# Tuning a minibinder against a bacterial aspartate kinase

The target is a bacterial aspartate kinase, possibly a single domain of it.

Target sequence: MTDPQKIETGGLIYKGHISMVGLIGIPTQPGIGGRYFSHLAEADIHVELIVNLFDGDKYDHILVCVDRDNFDATLEITQKIHEMVGSQSIIHDRNVALVCISSLDFEESQVIAGHMFKTLGDNDINILGISSSVSSVTCMIEDKDLDKALFELRQAFIL

Starting minibinder: QEPKFNFGKFFKEMDEEEQKIMAKFMTDAVFALFGGNFILIGEPTKKLKKEFKDFIKKLAKSKKEKVRNEAKLLLKLLKKGKLKIISLEKN

Predicted complex (target, then binder):
Amino acid sequence: MTDPQKIETGGLIYKGHISMVGLIGIPTQPGIGGRYFSHLAEADIHVELIVNLFDGDKYDHILVCVDRDNFDATLEITQKIHEMVGSQSIIHDRNVALVCISSLDFEESQVIAGHMFKTLGDNDINILGISSSVSSVTCMIEDKDLDKALFELRQAFIL
Amino acid sequence: QEPKFNFGKFFKEMDEEEQKIMAKFMTDAVFALFGGNFILIGEPTKKLKKEFKDFIKKLAKSKKEKVRNEAKLLLKLLKKGKLKIISLEKN
């Protein structure tokens, strides 16, 4: 029986010391997202990740990741927009991290994703969110798990 | 106090074929969200939404108790509207 083979990749990028804030159930109206991002920009809040999701007929959802030092300010702005537009709820996690593995030579994201999910899951690292592109897969995890995730991913992939 | 859905534990307990199928769904049409609940998001066609639901229904009949229980939780969350299959915005 051969050893499991490592998957070749384009590399591992990660960011700790970040927070997630999400605005859930935004009524579908033009300009609400732009208003939210304008308020963040006016406060000089750099956004590390944006996820904008459309719920088909009725609602949008926006999630942002920011440096943890900006968590309180981001949450305050998010609360203001929530009240202004009548969204359903706010979600947040002060202590998250992102780990991202890119593909090499057009390898499909799903192969990388499956190997990432297995590696993290086998090591009891909770996956809080997943984002993928044609060239990369990003997982959001708890910040406390970042060092373990990096160690295990470096063992499981050729980086 | 209520058990929360944990994608990593769910995925870990699937067999290798099930893991490949789930990974494809999670990268092609599905994005998992934080928020105390798992929100499946993507740009699924009607066919892909049906295929995902059918796959989870199969997992809900799994001989492995942990896979079966987590799949049943996902189906329950879908019925309550706390888990949605929604589109990403195209631009």
């Amino acid at each position: 029986m051969t050893d499991p083979q490592k998957i070749e990749t384009g590399g591992l990028i990660y960011k700790g010391h970040i927070s997630m804030v999400g605005l859930i159930g935004i009524p579908t109206q033009p300009g609400i997202g732009g208003r939210y991002f304008s308020h963040l920009a006016e406060a000089d809040i750099h956004v590390e990740l944006i996820v904008n999701l459309f719920d088909g007929d009725k609602y949008d959802h926006i999630l942002v990741c920011v440096d943890r030092d900006n968590f309180d300010a981001t949450l305050e702005i998010t609360q203001k927009i929530h009240e202004m537009v009548g969204s359903q709820s706010i979600i947040h996690d002060r202590n998250v991290a992102l780990v991202c593995i890119s593909s090499l030579d057009f390898e499909e994201s799903q192969v990388i994703a499956g190997h990432m999910f297995k590696t993290l899951g086998d090591n009891d690292i909770n996956i809080l969110g997943i984002s993928s592109s044609v060239s990369s897969v990003t997982c959001m995890i708890e910040d406390k798990d970042l060092d373990k995730a990096l160690f295990e991913l470096r063992q499981a992939f050729i980086l | 106090q209520e058990p929360k859905f944990n994608f990593g534990k769910f995925f870990k307990e699937m067999d290798e074929e099930e893991q490949k199928i789930m990974a494809k769904f999670m990268t092609d049409a599905v994005f998992a969200l934080f928020g105390g609940n798992f929100i499946l998001i993507g740009e699924p066609t009607k066919k892909l939404k049906k295929e995902f639901k059918d796959f989870i229904k199969k997992l809900a009949k799994s001989k492995k108790e942990k896979v079966r229980n987590e799949a049943k939780l996902l189906l329950k969350l879908l019925k309550k509207g706390k888990l949605k299959i929604i589109s990403l915005e195209k631009n």

All structures and binding effects described here come from computational prediction, not measurement.

## 1. F11L/I86N

F11L/I86N is predicted to weaken binding sharply. In the parent, the best design so far, Phe11 on the first helix rests against target Gly114, Phe117 and Lys118, while Ile86 on the third strand meets target Leu53, Phe54 and Asp55. The candidate cannot be placed reliably, but a smaller leucine and a polar asparagine plausibly erode both patches.

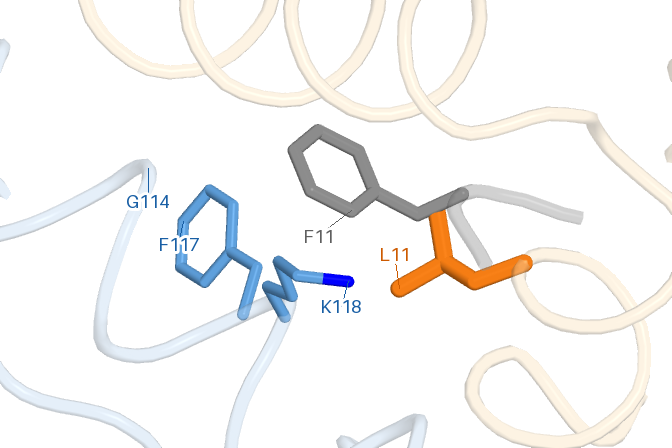
F11L beside target Gly114, Phe117 and Lys118, with the old side chain gray, the new one orange and target residues blue. Throughout, dashed lines are the polar contacts of just the one model drawn; the text counts only contacts that most of the models share.

## 2. F7Y/M26P

Predicted affinity is lower with F7Y/M26P. The parent's Phe7 nestles against target Phe117, Ile127 and Ile130, and Met26 in its second helix also meets Phe117. No dependable complex emerges. Tyrosine may bring an unwelcome hydroxyl to this greasy surface, or proline may distort the helix.

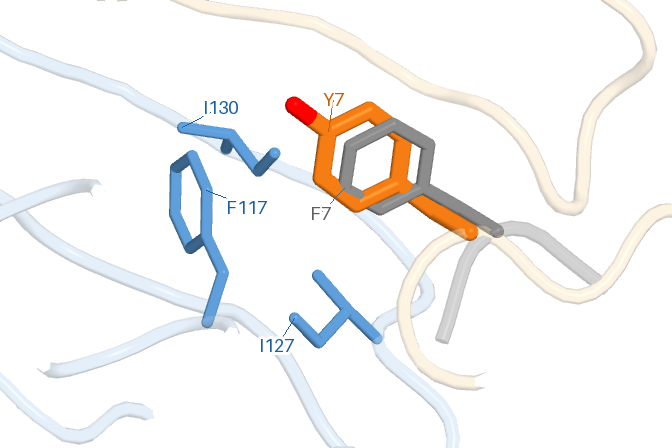
F7Y with target Phe117, Ile127 and Ile130.

## 3. L33A/I41V

L33A/I41V leaves predicted binding about unchanged. On the first strand, Leu33 grazes target Leu128, and alanine makes similarly faint contacts. On the second, valine gives up Ile41's packing against target Leu53. New contacts elsewhere, including binder Phe38 against target Ile91, may offset this and the lost salt bridge from binder Lys84 to target Asp55. The parent stays.

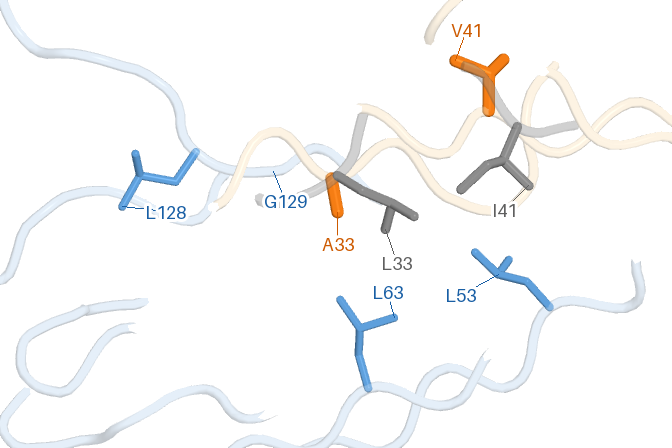
L33A/I41V with target Leu53, Leu63, Leu128 and Gly129.

## 4. G8K/E89R

G8K/E89R is predicted to destabilize the complex severely. The parent's Gly8, in the first helix, skims target Gly121, and its loop residue Glu89 hydrogen-bonds to target Asn52. The candidate's position is uncertain. Lysine may be too long for the space at position 8, though the charge reversal at 89 could also matter.

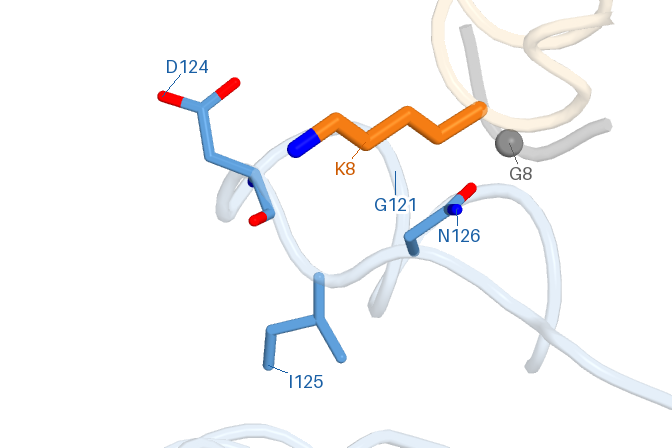
G8K near target Gly121, Asp124, Ile125 and Asn126.

## 5. F34H/G35D

F34H/G35D is inferior by the score. On the parent's first strand, Phe34 leans on target Met20, while Gly35 has no lasting contact. With no trustworthy placement, the cause is open: histidine offers a less hydrophobic ring, and aspartate adds charge while restricting a flexible backbone.

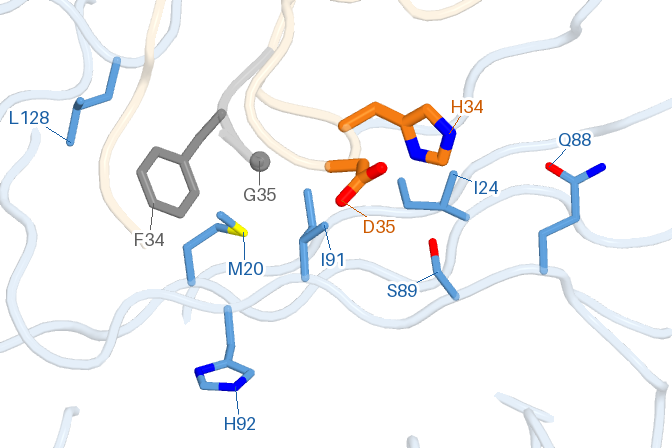
F34H/G35D overlaid on the parent's pose, with target Met20, Ile91, His92 and Leu128 among the residues drawn.

## 6. K12I/A23Y

With K12I/A23Y, the binder is predicted to bind worse. Its first-helix Lys12 contacts target Gly121 and forms a salt bridge with Asp124, which isoleucine cannot do. Second-helix Ala23 brushes target Gln110, Gly114 and Phe117, where tyrosine may be crowded. The modelled arrangement is too doubtful to favor either explanation.

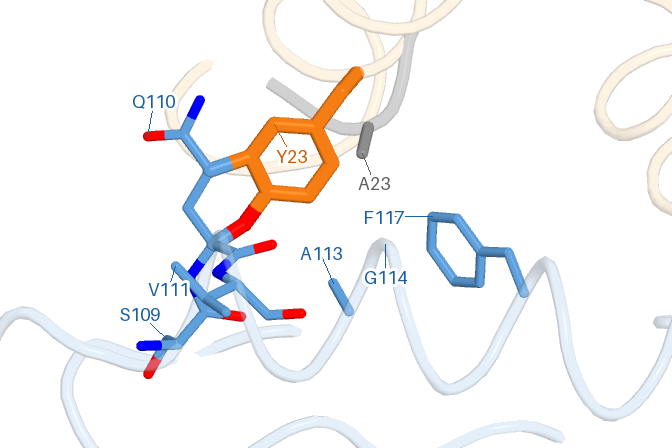
A23Y facing target Gln110, Ala113, Gly114, Phe117 and their neighbors.

## 7. M26Q/F31L

M26Q/F31L is predicted to weaken binding, and yields no convincing pose. Glutamine puts a polar amide where the parent's Met26 meets target Phe117. Leucine shrinks first-strand Phe31, which lightly touches target Ile130 and Ser131. Either could cost nonpolar contact.

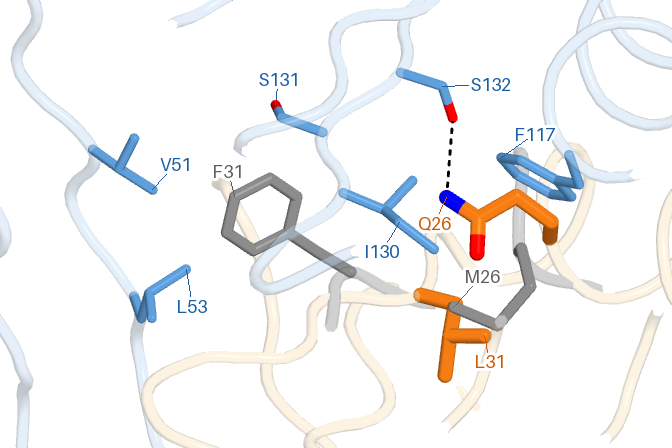
M26Q/F31L with target Val51, Leu53, Phe117, Ile130, Ser131 and Ser132.

## 8. F38K/E89D

Predicted affinity is higher with F38K/E89D, which becomes the parent. Second-strand Phe38 has no persistent target contact, and lysine only grazes target Gln88. Asp89 drops the hydrogen bond to target Asn52 and brushes Phe54.

These contacts hardly explain the gain. It may be indirect, since binder Phe31 now packs against target Leu53, and binder Phe34 against target Ile130.

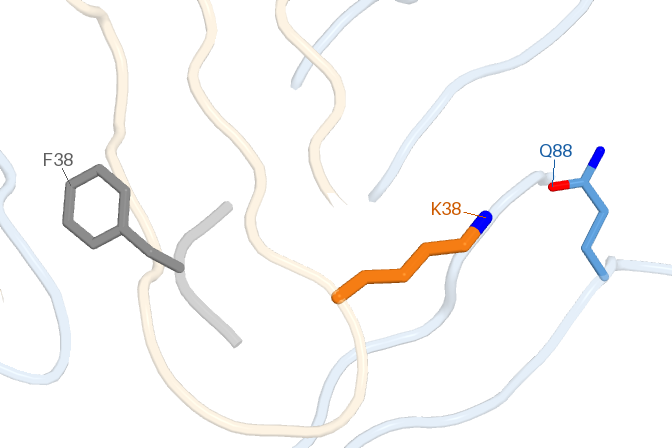
F38K near target Gln88, with the old binder superimposed on the new pose.

## 9. Q19E/L40V

Q19E/L40V is far inferior by the score and has no reliable placement. The parent's Gln19, in the second helix, just reaches target Lys118, and its second-strand Leu40 rests on target Leu53. Valine may be too short to maintain that packing, but the glutamate's effect cannot be separated out.

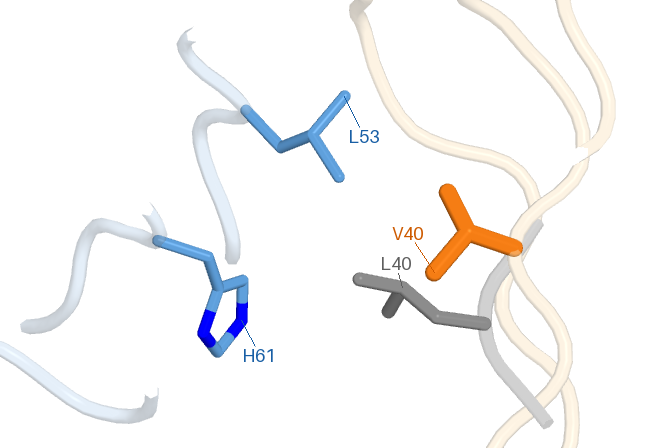
L40V with target Leu53 and His61.

## 10. G8A/E43F

G8A/E43F is predicted to strengthen binding greatly, and both substitutions carry forward. Binder Gly8 only skims target Gly121 and Ile127, whereas alanine packs against Ile127. Its methyl group plausibly fills a small gap, and alanine also favors helices.

Second-strand position 43 makes no sustained target contact as either residue, though an indirect contribution remains possible. Elsewhere, binder Thr27 gains contact with target Ser109, and binder Asn6 trades its hydrogen bond to target Asn126 for packing.

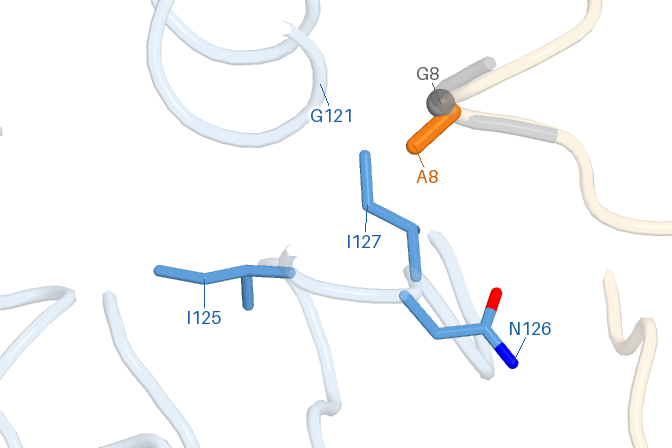
G8A with target Gly121, Ile125, Asn126 and Ile127.

## 11. Q19E/M26V

Predicted affinity is much lower with Q19E/M26V. Yet binder Glu19 turns a faint contact with target Lys118 into a salt bridge, and Val26 meets target Phe117 and Ile130 as methionine does. Binder Thr27 does lose target Ser109, but the contacts do not account for so large a drop.

Valine's branching may suit the helix poorly. Q19E is also suspect, having appeared in candidate 9. A new salt bridge is no guarantee of a better design.

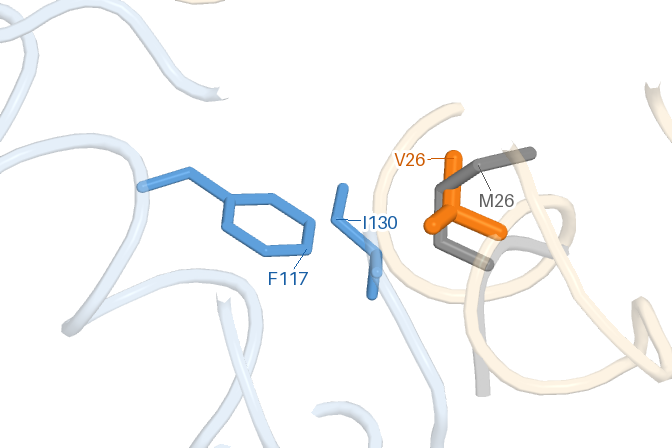
M26V with target Phe117 and Ile130.

## 12. G35H/K64N

G35H/K64N is predicted to stabilize the complex and becomes the parent. Binder Gly35 brushes target Leu128, while histidine reaches lightly toward target Met20 and His92. Loop position 64 has no stable target contact before or after. A little extra coverage from histidine may help, but such faint contacts leave the cause uncertain.

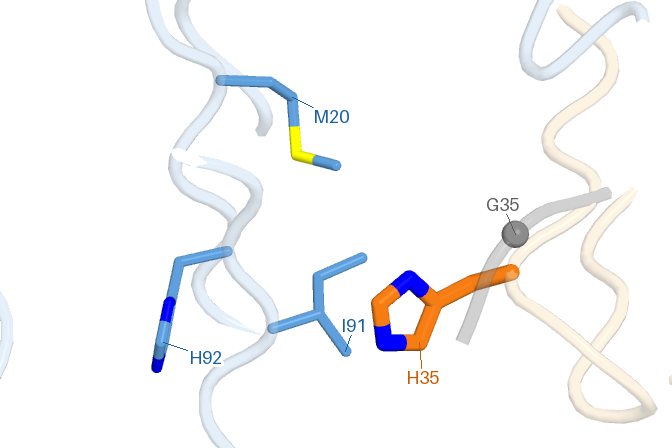
G35H near target Met20, Ile91 and His92.

## 13. K9H/A32G

K9H/A32G is about level with the parent by the score and is not kept. In the first helix, histidine converts Lys9's glancing contact with target Asp124 into a hydrogen bond. On the first strand, Gly32 preserves alanine's backbone hydrogen bond with target Ile130, which needs no side chain. Glycine's flexibility might cancel a small gain.

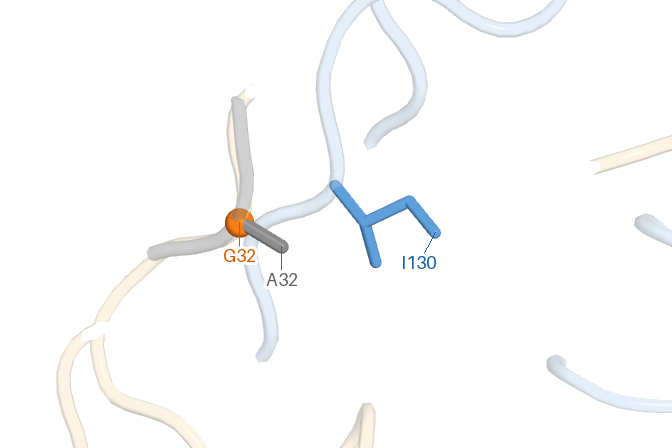
A32G beside target Ile130.

## 14. T27N/H35N

Predicted affinity hardly moves with T27N/H35N, so the parent stands. Second-helix Thr27 contacts target Ser109, Gln110 and Ser132, with a backbone hydrogen bond to Ser132. Asparagine hydrogen-bonds to both serines, suiting this polar patch, but binder Ala23 loses its packing against target Ala113. Binder Asn35, like histidine, stays in light contact with target Met20 and His92.

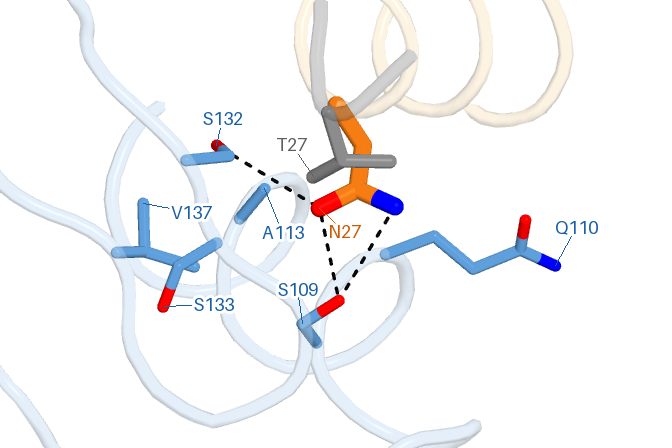
T27N with target Ser109, Gln110, Ser132 and nearby residues.

## 15. A8G/H35G

A8G/H35G is predicted to bind worse. Binder position 8 falls back from packing against target Ile127 to grazing it. Gly35 gives up target Met20 and His92 for a backbone hydrogen bond with target Leu128, and binder Lys84 forms a salt bridge with target Asp55.

Phe43 and Asn64 remain, so the decline suggests that Ala8, His35 or both contribute in their own right.

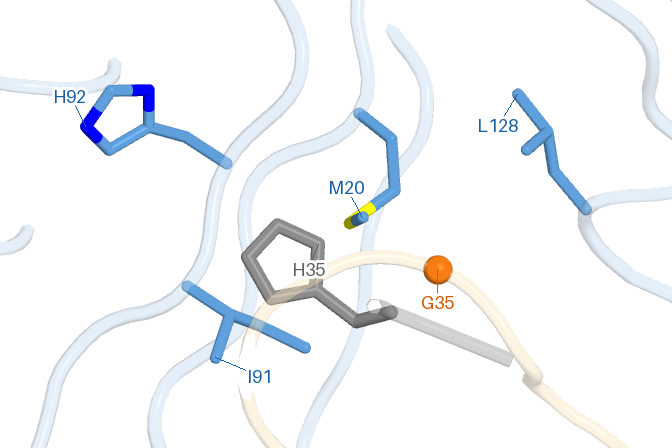
H35G with target Met20, Ile91, His92 and Leu128.

## What the target wants from a binder

The best design is candidate 12, carrying G8A/G35H/F38K/E43F/K64N/E89D. It is predicted to bind far better than the starting design, with a confidently modelled interface.

Final sequence: QEPKFNFAKFFKEMDEEEQKIMAKFMTDAVFALFHGNKILIGFPTKKLKKEFKDFIKKLAKSKNEKVRNEAKLLLKLLKKGKLKIISLDKN

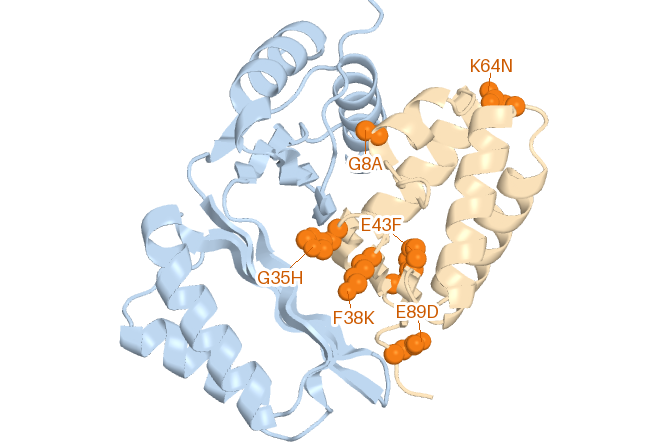
The final complex, with the target pale blue, the binder pale orange and side chains that differ from the start as orange spheres.

The predictions favor hydrophobic coverage of target Phe117, Ile127 and Ile130, supplied by binder Phe7, Phe11 and Met26, with small alanines at 8 and 23. At the margins, binder Lys12 pairs with target Asp124, and threonine or asparagine at 27 suits target Ser109 and Ser132.

They also favor strand pairing, with binder Ala32 and Phe34 making backbone hydrogen bonds to target Ile130 and Leu128. Nonpolar binder Val30, Leu40, Ile86 and Leu88 cover target Leu53, while Phe31 and Leu33 meet target Leu63. Histidine or asparagine appears acceptable at binder position 35.

The predictions argue against shrinking the main hydrophobic anchors or making them polar, putting bulk at 8 or 23, and adding proline to a helix or glutamate at 19. Because every candidate pairs its substitutions, these position-specific preferences remain inferences.